The target is a TrmH family RNA methyltransferase from Candidatus Moranbacteria bacterium, possibly a single domain of it.

Target sequence: MPFILILDNIRSAHNVGALFRTADGAGVDELYLVGITPQPSKKDLYLTDAEKTLKKTALGAEQTMAWKQVKTLPSLLKRLRQAGYMIVALEQSEGSVDYRVWRAPKNKQIALVVGNEVEGMAPKTLALCDQVIELPMRGTKNSLNVAVAAGIALYHLSSTMEK

Starting minibinder sequence: SSALAGLSSLQLTRLIIRLYRLYRRAGPADRPALSAAIRAALPARWRARQAARARGEPIEELDDDEEDFEDPEERRRRRRRRQ

Predicted structure:
């Protein structure tokens, strides 16, 4: 069962590396790095600071996980819709539902989208997704680190999809 | 909602975009109803797409780019919310 993680304009190389490691652990089949999202270096020498940070936090997952860089999210989502994917956004927004009460349909291709650490996902982007799920915040903070939030959602989804 | 059951996936895409645009302009009194409408329309579109696929019909897409309805003030509100 294909399971895709989409990084929509993630700013931090630290977060991207953590997301590679988390995706590997959760059984994600492929990552899409959209727009400004930092990507792994194709070389072993002369790494930028961002590339070094990504490599350090990914702990080798960036070398074993399948990934592709794409310029825009709408074009990617169009291709995934044509391929039969259900597109799920992880975002606290109008139209979201608590991740715990939503169950992914069994035997379906799932693409999870996580958004920019500062701006989140634009309303137009959310309008292109088939479902929006959120992690309810019950304390004083408004959100979690994107890699932490993605990890909770990925392991939740992977466990319900296996059944 | 039964009102959504007759709409195609493309019709629901246009409706959802309109609902998000209306939400952006809405005051606090109107926002809960718009949120509920969006929350209902998303799964309805998924069901419409699955039904069309089961009938062997093509998945229709928007022909042109949609006007970007996000403005700088909306982006700043999202940034503060995430801090």
């Amino acid at each position: 069962m294909p399971f895709i993680l989409i990084l929509d304009n993630i700013r931090s190389a630290h977060n991207v590396g953590a997301l590679f490691r988390t995706a590997d652990g959760a059984g994600v089949d492929e990552l899409y790095l959209v727009g400004i999202t930092p990507q792994p270096s194709k070389k072993d020498l002369y790494l930028t600071d961002a590339e070094k940070t990504l490599k350090k936090t990914a702990l080798g997952a960036e070398q074993t996980m399948a990934w592709k860089q794409v310029k825009t999210l709408p074009s990617l989502l169009k291709r995934l819709r044509q391929a039969g994917y259900m597109i799920v956004a992880l975002e606290q927004s109008e139209g979201s539902v608590d991740y715990r009460v939503w169950r992914a349909p069994k035997n379906k291709q799932i693409a999870l989208v996580v958004g920019n650490e500062v701006e989140g996902m634009a309303p137009k982007t959310l309008a292109l997704c088939d479902q929006v799920i959120e992690l309810p915040m019950r304390g004083t903070k408004n959100s979690l680190n994107v890699a932490v939030a993605a990890g909770i959602a990925l392991y939740h989804l992977s466990s319900t999809m296996e059944k | 909602s039964s009102a959504l059951a007759g709409l195609s996936s493309l019709q629901l895409t246009r409706l959802i975009i309109r609902l998000y645009r209306l939400y952006r302009r809405a005051g606090p009194a109107d926002r809960p109803a718009l949120s509920a409408a969006i929350r209902a329309a998303l799964p309805a579109r998924w069901r419409a797409r699955q039904a069309a696929r089961a009938r062997g019909e093509p998945i229709e897409e928007l022909d042109d780019d949609e006007e970007d309805f996000e403005d700088p003030e909306e982006r700043r509100r999202r940034r503060r919310r995430r801090q």

All structures and binding outcomes here are computed predictions, not measurements.

## Design 1: E66D

Binder loop residue E66 grazes the target's K124. E66D yields a binder predicted to be looser than the reference, which remains the starting sequence. D66 makes no steady contact, and binder I59 and E61 lose contacts with target Q82 and K78, respectively. The shorter side chain may shift the loop.

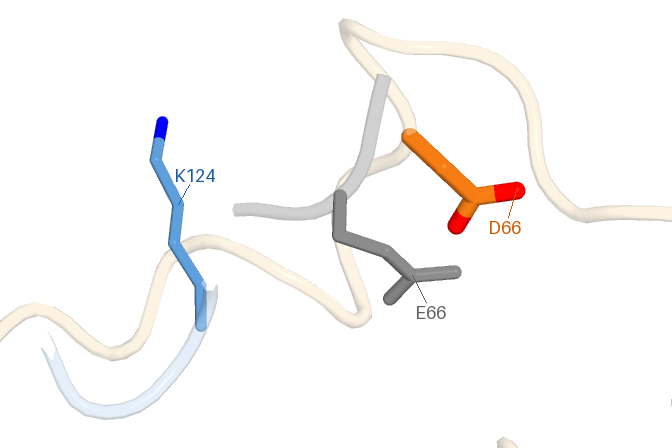
E66D near target K124, with the old side chain gray, the new one orange and the target's residues blue. The close-ups each come from a single predicted structure, whose polar contacts are dashed; some don't hold up in repeat predictions, and the text doesn't count them.

## Design 2: F69Y

F69, in the same loop, packs against target P123 and K124. F69Y against the reference: the predicted advantage goes to the reference. Y69 only brushes K124, suggesting that the added hydroxyl suits this packing site poorly.

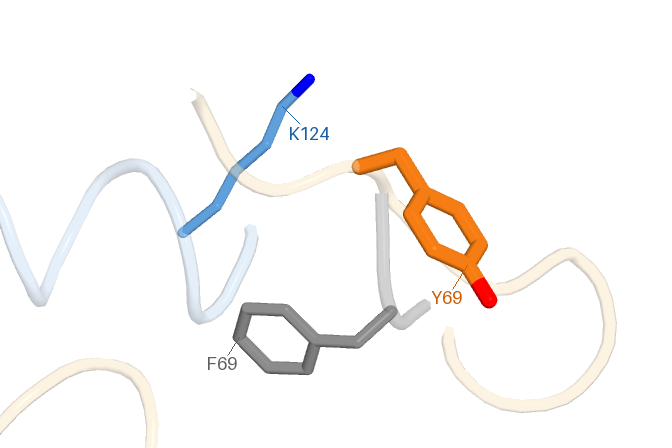
F69Y near target K124, with the old binder laid onto the new pose.

## Design 3: Y23R

Y23, in binder helix 1, rests against target E94. Y23R is flagged as probably much looser than the reference. R23 gains a salt bridge and a backbone hydrogen bond with E94, but binder Y20 and I38 stop packing on that residue. The long arginine may displace its neighbors at a cost the charge pairing cannot repay.

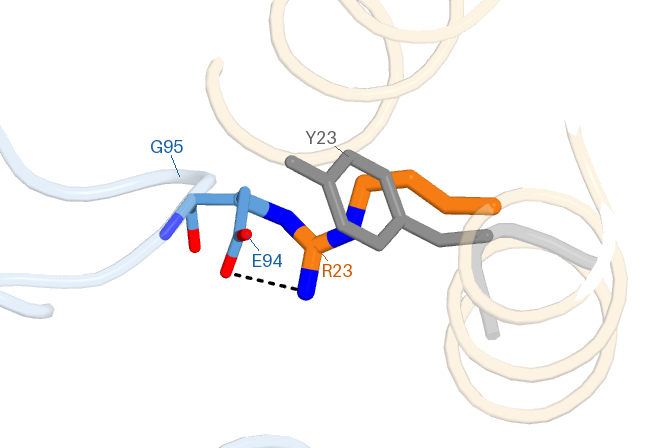
Y23R with target E94 and G95.

## Design 4: R79I

R79, in binder helix 3, packs on target V118 and E119 and forms a salt bridge with E119. After R79I, predicted binding deteriorates sharply. The variant cannot be placed reliably on the target. Isoleucine has neither the charge nor the reach of arginine, both probably useful beside this acidic loop.

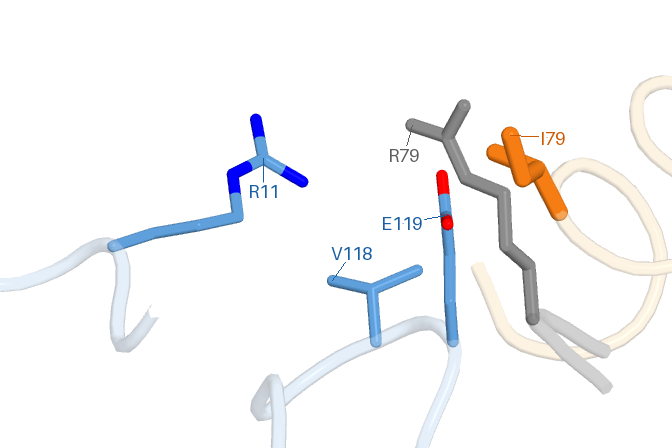
R79I with target R11, V118 and E119.

## Design 5: R24Y

R24, in binder helix 1, has no steady target contact. R24Y yields a binder predicted to be tighter, and it becomes the reference. Y24 hydrogen-bonds to target E94 and packs on E94 and P123. Tyrosine likely suits the site by offering a flat ring to the proline and a hydroxyl to the glutamate.

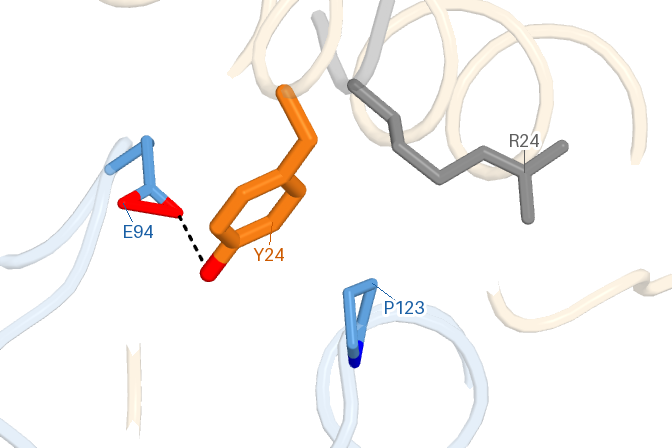
R24Y with target E94 and P123.

## Design 6: Y20K

Binder Y20 hydrogen-bonds to the backbone of target E94 and packs on E94, P123, L126 and A127. Y20K against the reference: a large predicted advantage to the reference. No dependable pose emerges. A flexible, charged lysine is probably a poor replacement for a ring on this mostly nonpolar patch.

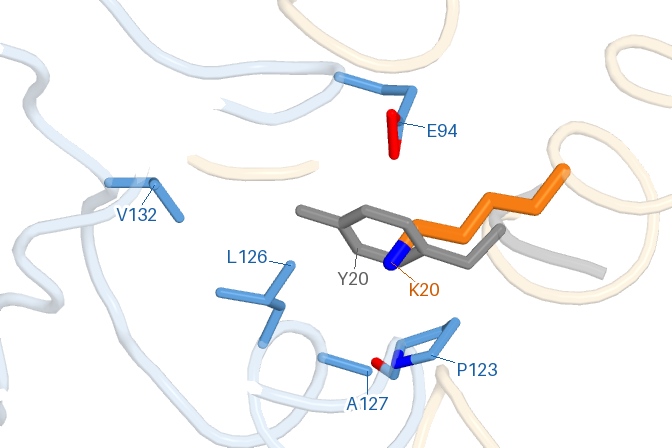
Y20K, laid onto the earlier design's pose, with target E94, P123, L126, A127 and V132.

## Design 7: I16F

I16, a turn earlier in binder helix 1, packs on target A127. I16F is flagged as probably far looser than the reference. F16 reaches both L126 and A127, but binder Y20 loses its packing on them and Y24 leaves target P123. The larger ring seems to push the tyrosines out of place.

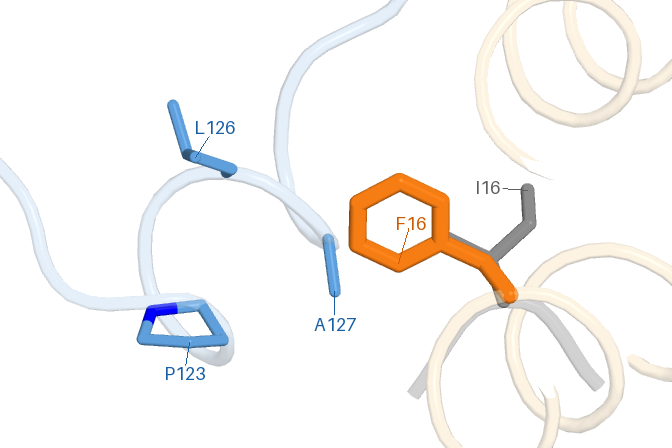
I16F with target P123, L126 and A127.

## Design 8: I38K and R81Y

I38, in binder helix 2, packs on target E94 and G95, while binder R81, in helix 3, hydrogen-bonds through its backbone to target N142. After I38K and R81Y together, predicted binding deteriorates greatly. The pose is uncertain. Lysine may spoil the nonpolar packing at position 38, but the two effects cannot be separated.

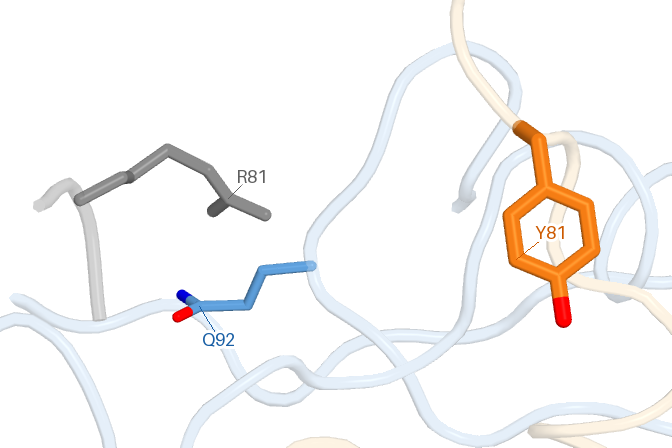
R81Y, laid onto the earlier design's pose, with target Q92.

## Design 9: Y24H and R49K

Binder Y24 contacts target E94 and P123. R49, in binder helix 2, forms a salt bridge with target D130 and packs on target R81 despite their like charges. Y24H with R49K yields a binder predicted to be much looser, and its placement is unreliable. Both replacements are shorter and may fall short of their partners, but neither can be singled out.

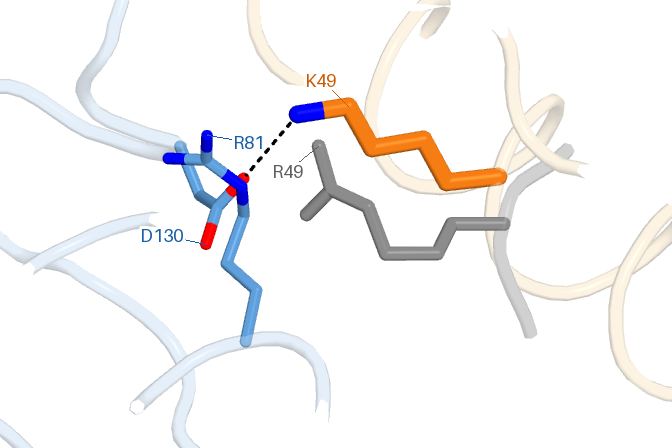
R49K with target R81 and D130.

## Design 10: I38N

Binder I38 lies against target E94 and G95. I38N against the reference: the prediction strongly favors the reference. The model finds no convincing pose. Glycine leaves the target backbone exposed, and a nonpolar side chain probably covers it better than asparagine or the lysine of design 8.

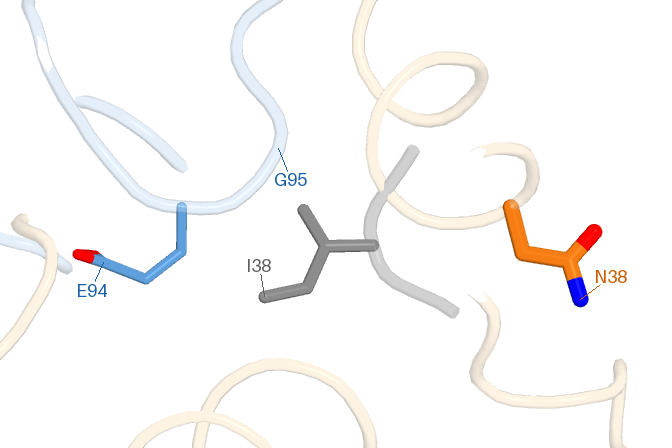
I38N, laid onto the earlier design's pose, with target E94 and G95.

## Design 11: Y23N

Binder Y23 packs on target E94. Y23N is flagged as probably tighter and becomes the reference, carrying R24Y forward. N23 keeps the packing and adds a hydrogen bond to E94, while binder R39 and R49 gain hydrogen bonds to the backbone of target S96 and Y85, respectively. A compact amide may engage E94 with less crowding than tyrosine or arginine, although arginine was tried before Y24 was present.

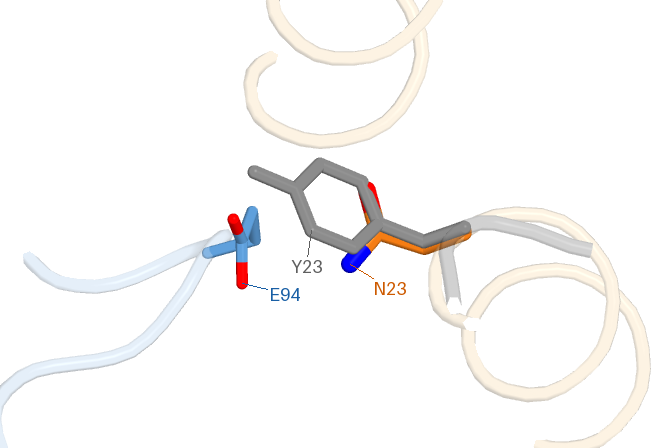
Y23N with target E94.

## Design 12: L42F

L42, in binder helix 2, lightly touches target G95, L126 and C129 through V132. After L42F, predicted binding deteriorates severely, and no pose can be trusted. Leucine's contacts are faint but surround it, so there may be no room for a rigid ring.

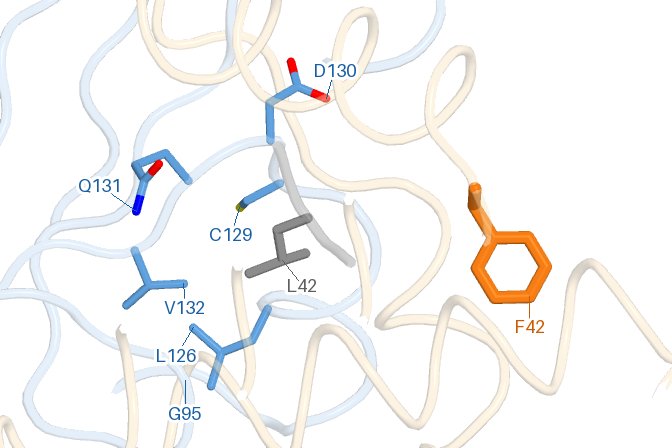
L42F, laid onto the earlier design's pose, with target G95, L126, C129, D130, Q131 and V132.

## Design 13: R45K

R45, in binder helix 2, hydrogen-bonds to the backbone of target A127 and C129. R45K yields a binder predicted to be far looser, with no well-defined pose. The charge is unchanged, so what matters is probably arginine's broad guanidinium group, which can span backbone carbonyls at the end of a target helix.

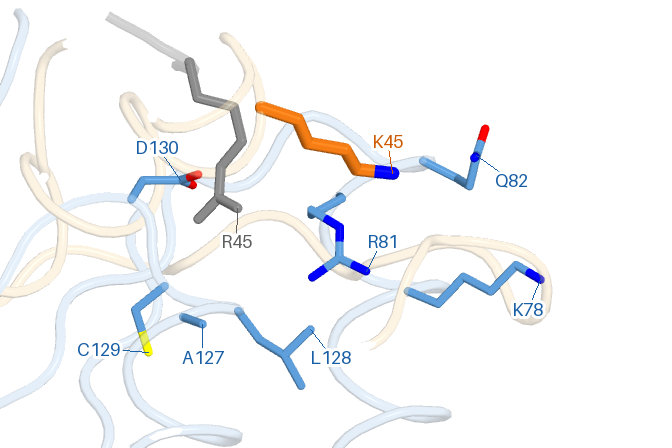
R45K, laid onto the earlier design's pose, with target K78, R81, Q82 and A127 through D130.

## Design 14: T13S

T13, in binder helix 1, makes no lasting target contact. T13S against the reference: a predicted tie, so the reference stays. S13 also stays clear of the target, which may explain why the lost methyl group matters little.

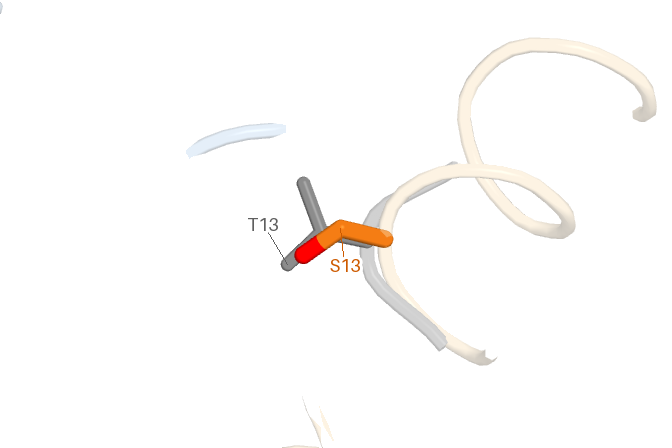
T13S, with no target residue close enough to be drawn.

## Design 15: A36E

A36, in binder helix 2, has no steady partner on the target. A36E is flagged as probably indistinguishable from the reference and is not kept. E36 finds no partner either, so its charge presumably sits in solvent.

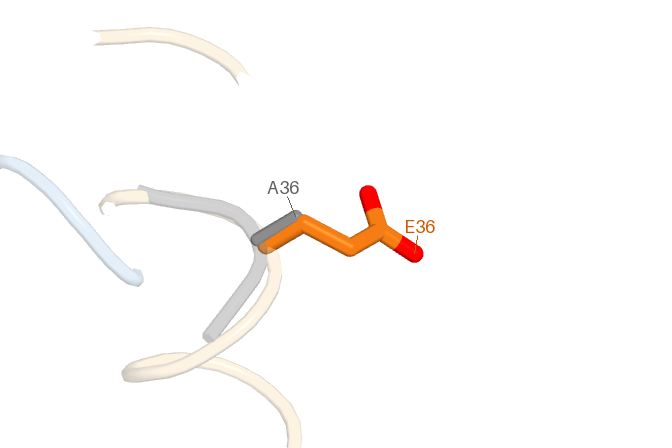
A36E, with no target residue near enough to show.

## Design 16: S35R

Binder S35, next to A36, packs on target E94 and hydrogen-bonds to the backbone of G95. After S35R, predicted binding deteriorates steeply. R35 still touches E94, but loses the hydrogen bond and forms no salt bridge. A small hydroxyl-bearing residue likely fits this close approach better.

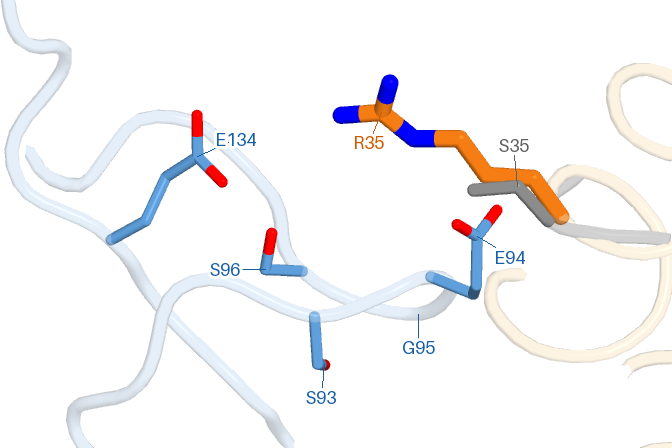
S35R with target S93, E94, G95, S96 and E134.

## Design 17: T13S and D63S

Neither T13 nor the binder loop residue D63 steadily contacts the target. T13S with D63S yields a binder predicted to be tighter, and both are kept. Neither serine makes a steady contact, but binder D68 gains a salt bridge with target K124, F69 packs on target A127 and E74 on target P123, while I59 leaves target Q82. Since T13S alone ties, D63S or the pairing is the likely cause, perhaps by letting the loop settle differently.

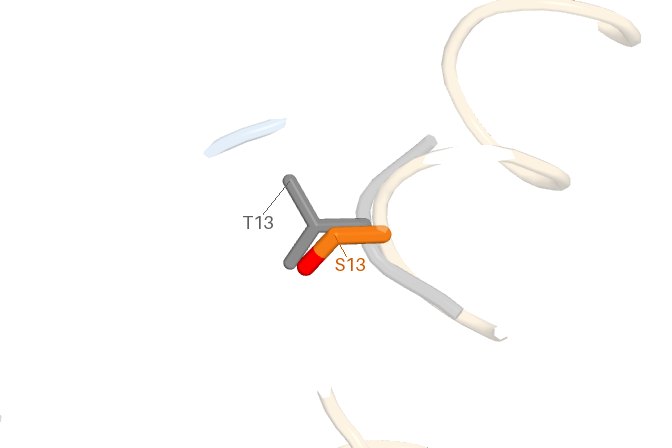
T13S, with no target residue within drawing distance.

## The resulting binder

Design 17 is the best overall, carrying T13S, Y23N, R24Y and D63S. It has a confidently modelled interface and is predicted to bind far better than the start.

Final sequence: SSALAGLSSLQLSRLIIRLYRLNYRAGPADRPALSAAIRAALPARWRARQAARARGEPIEELSDDEEDFEDPEERRRRRRRRQ

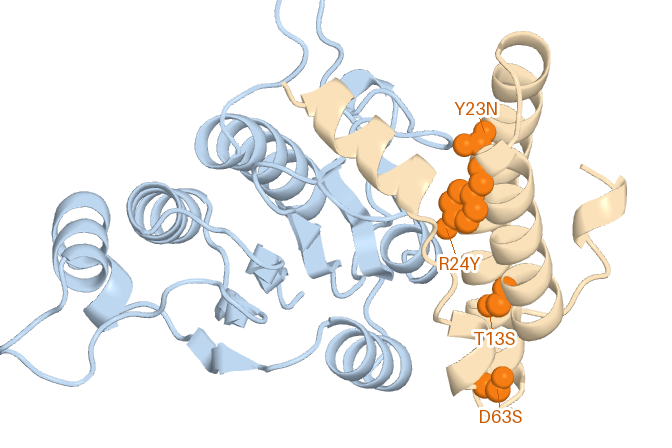
The final complex, with the target pale blue, the binder pale orange and the side chains that differ from the start as orange spheres.

## What the target favors

On the target's P123, L126 and A127 patch, the predictions favor close nonpolar packing from binder I16, Y20, Y24 and F69. Along the target's E94–G95 loop, they favor small polar residues at binder positions 23 and 35 and a nonpolar one at 38. The hydrogen bonds from N23 and Y24 to target E94 are absent from the final model, so their packing looks like the steadier contribution.

Binder arginines supply much of the polar interface. R45 engages the backbone of target A127 and C129, and R79 pairs with target E119; both fare much worse in the predictions when replaced. The final model also pairs binder R49 with target D130, R78 with E119 and R82 with E91, though none is tested alone. Binder W46 packs on target M86, P105, K108 and D130, and acidic binder residues E61 and D68 meet target R81 and K124, respectively.

The predictions disfavor aromatic bulk at binder positions 16 and 42, lysine at 20 or 45, asparagine at 38, and even small changes such as E66D and F69Y. They also disfavor arginine at 23 or 35, however inviting the charge of target E94 looks. Positions 13 and 36 tolerate the substitutions tried, and serine at 63, alongside S13, is favored despite making no steady contact.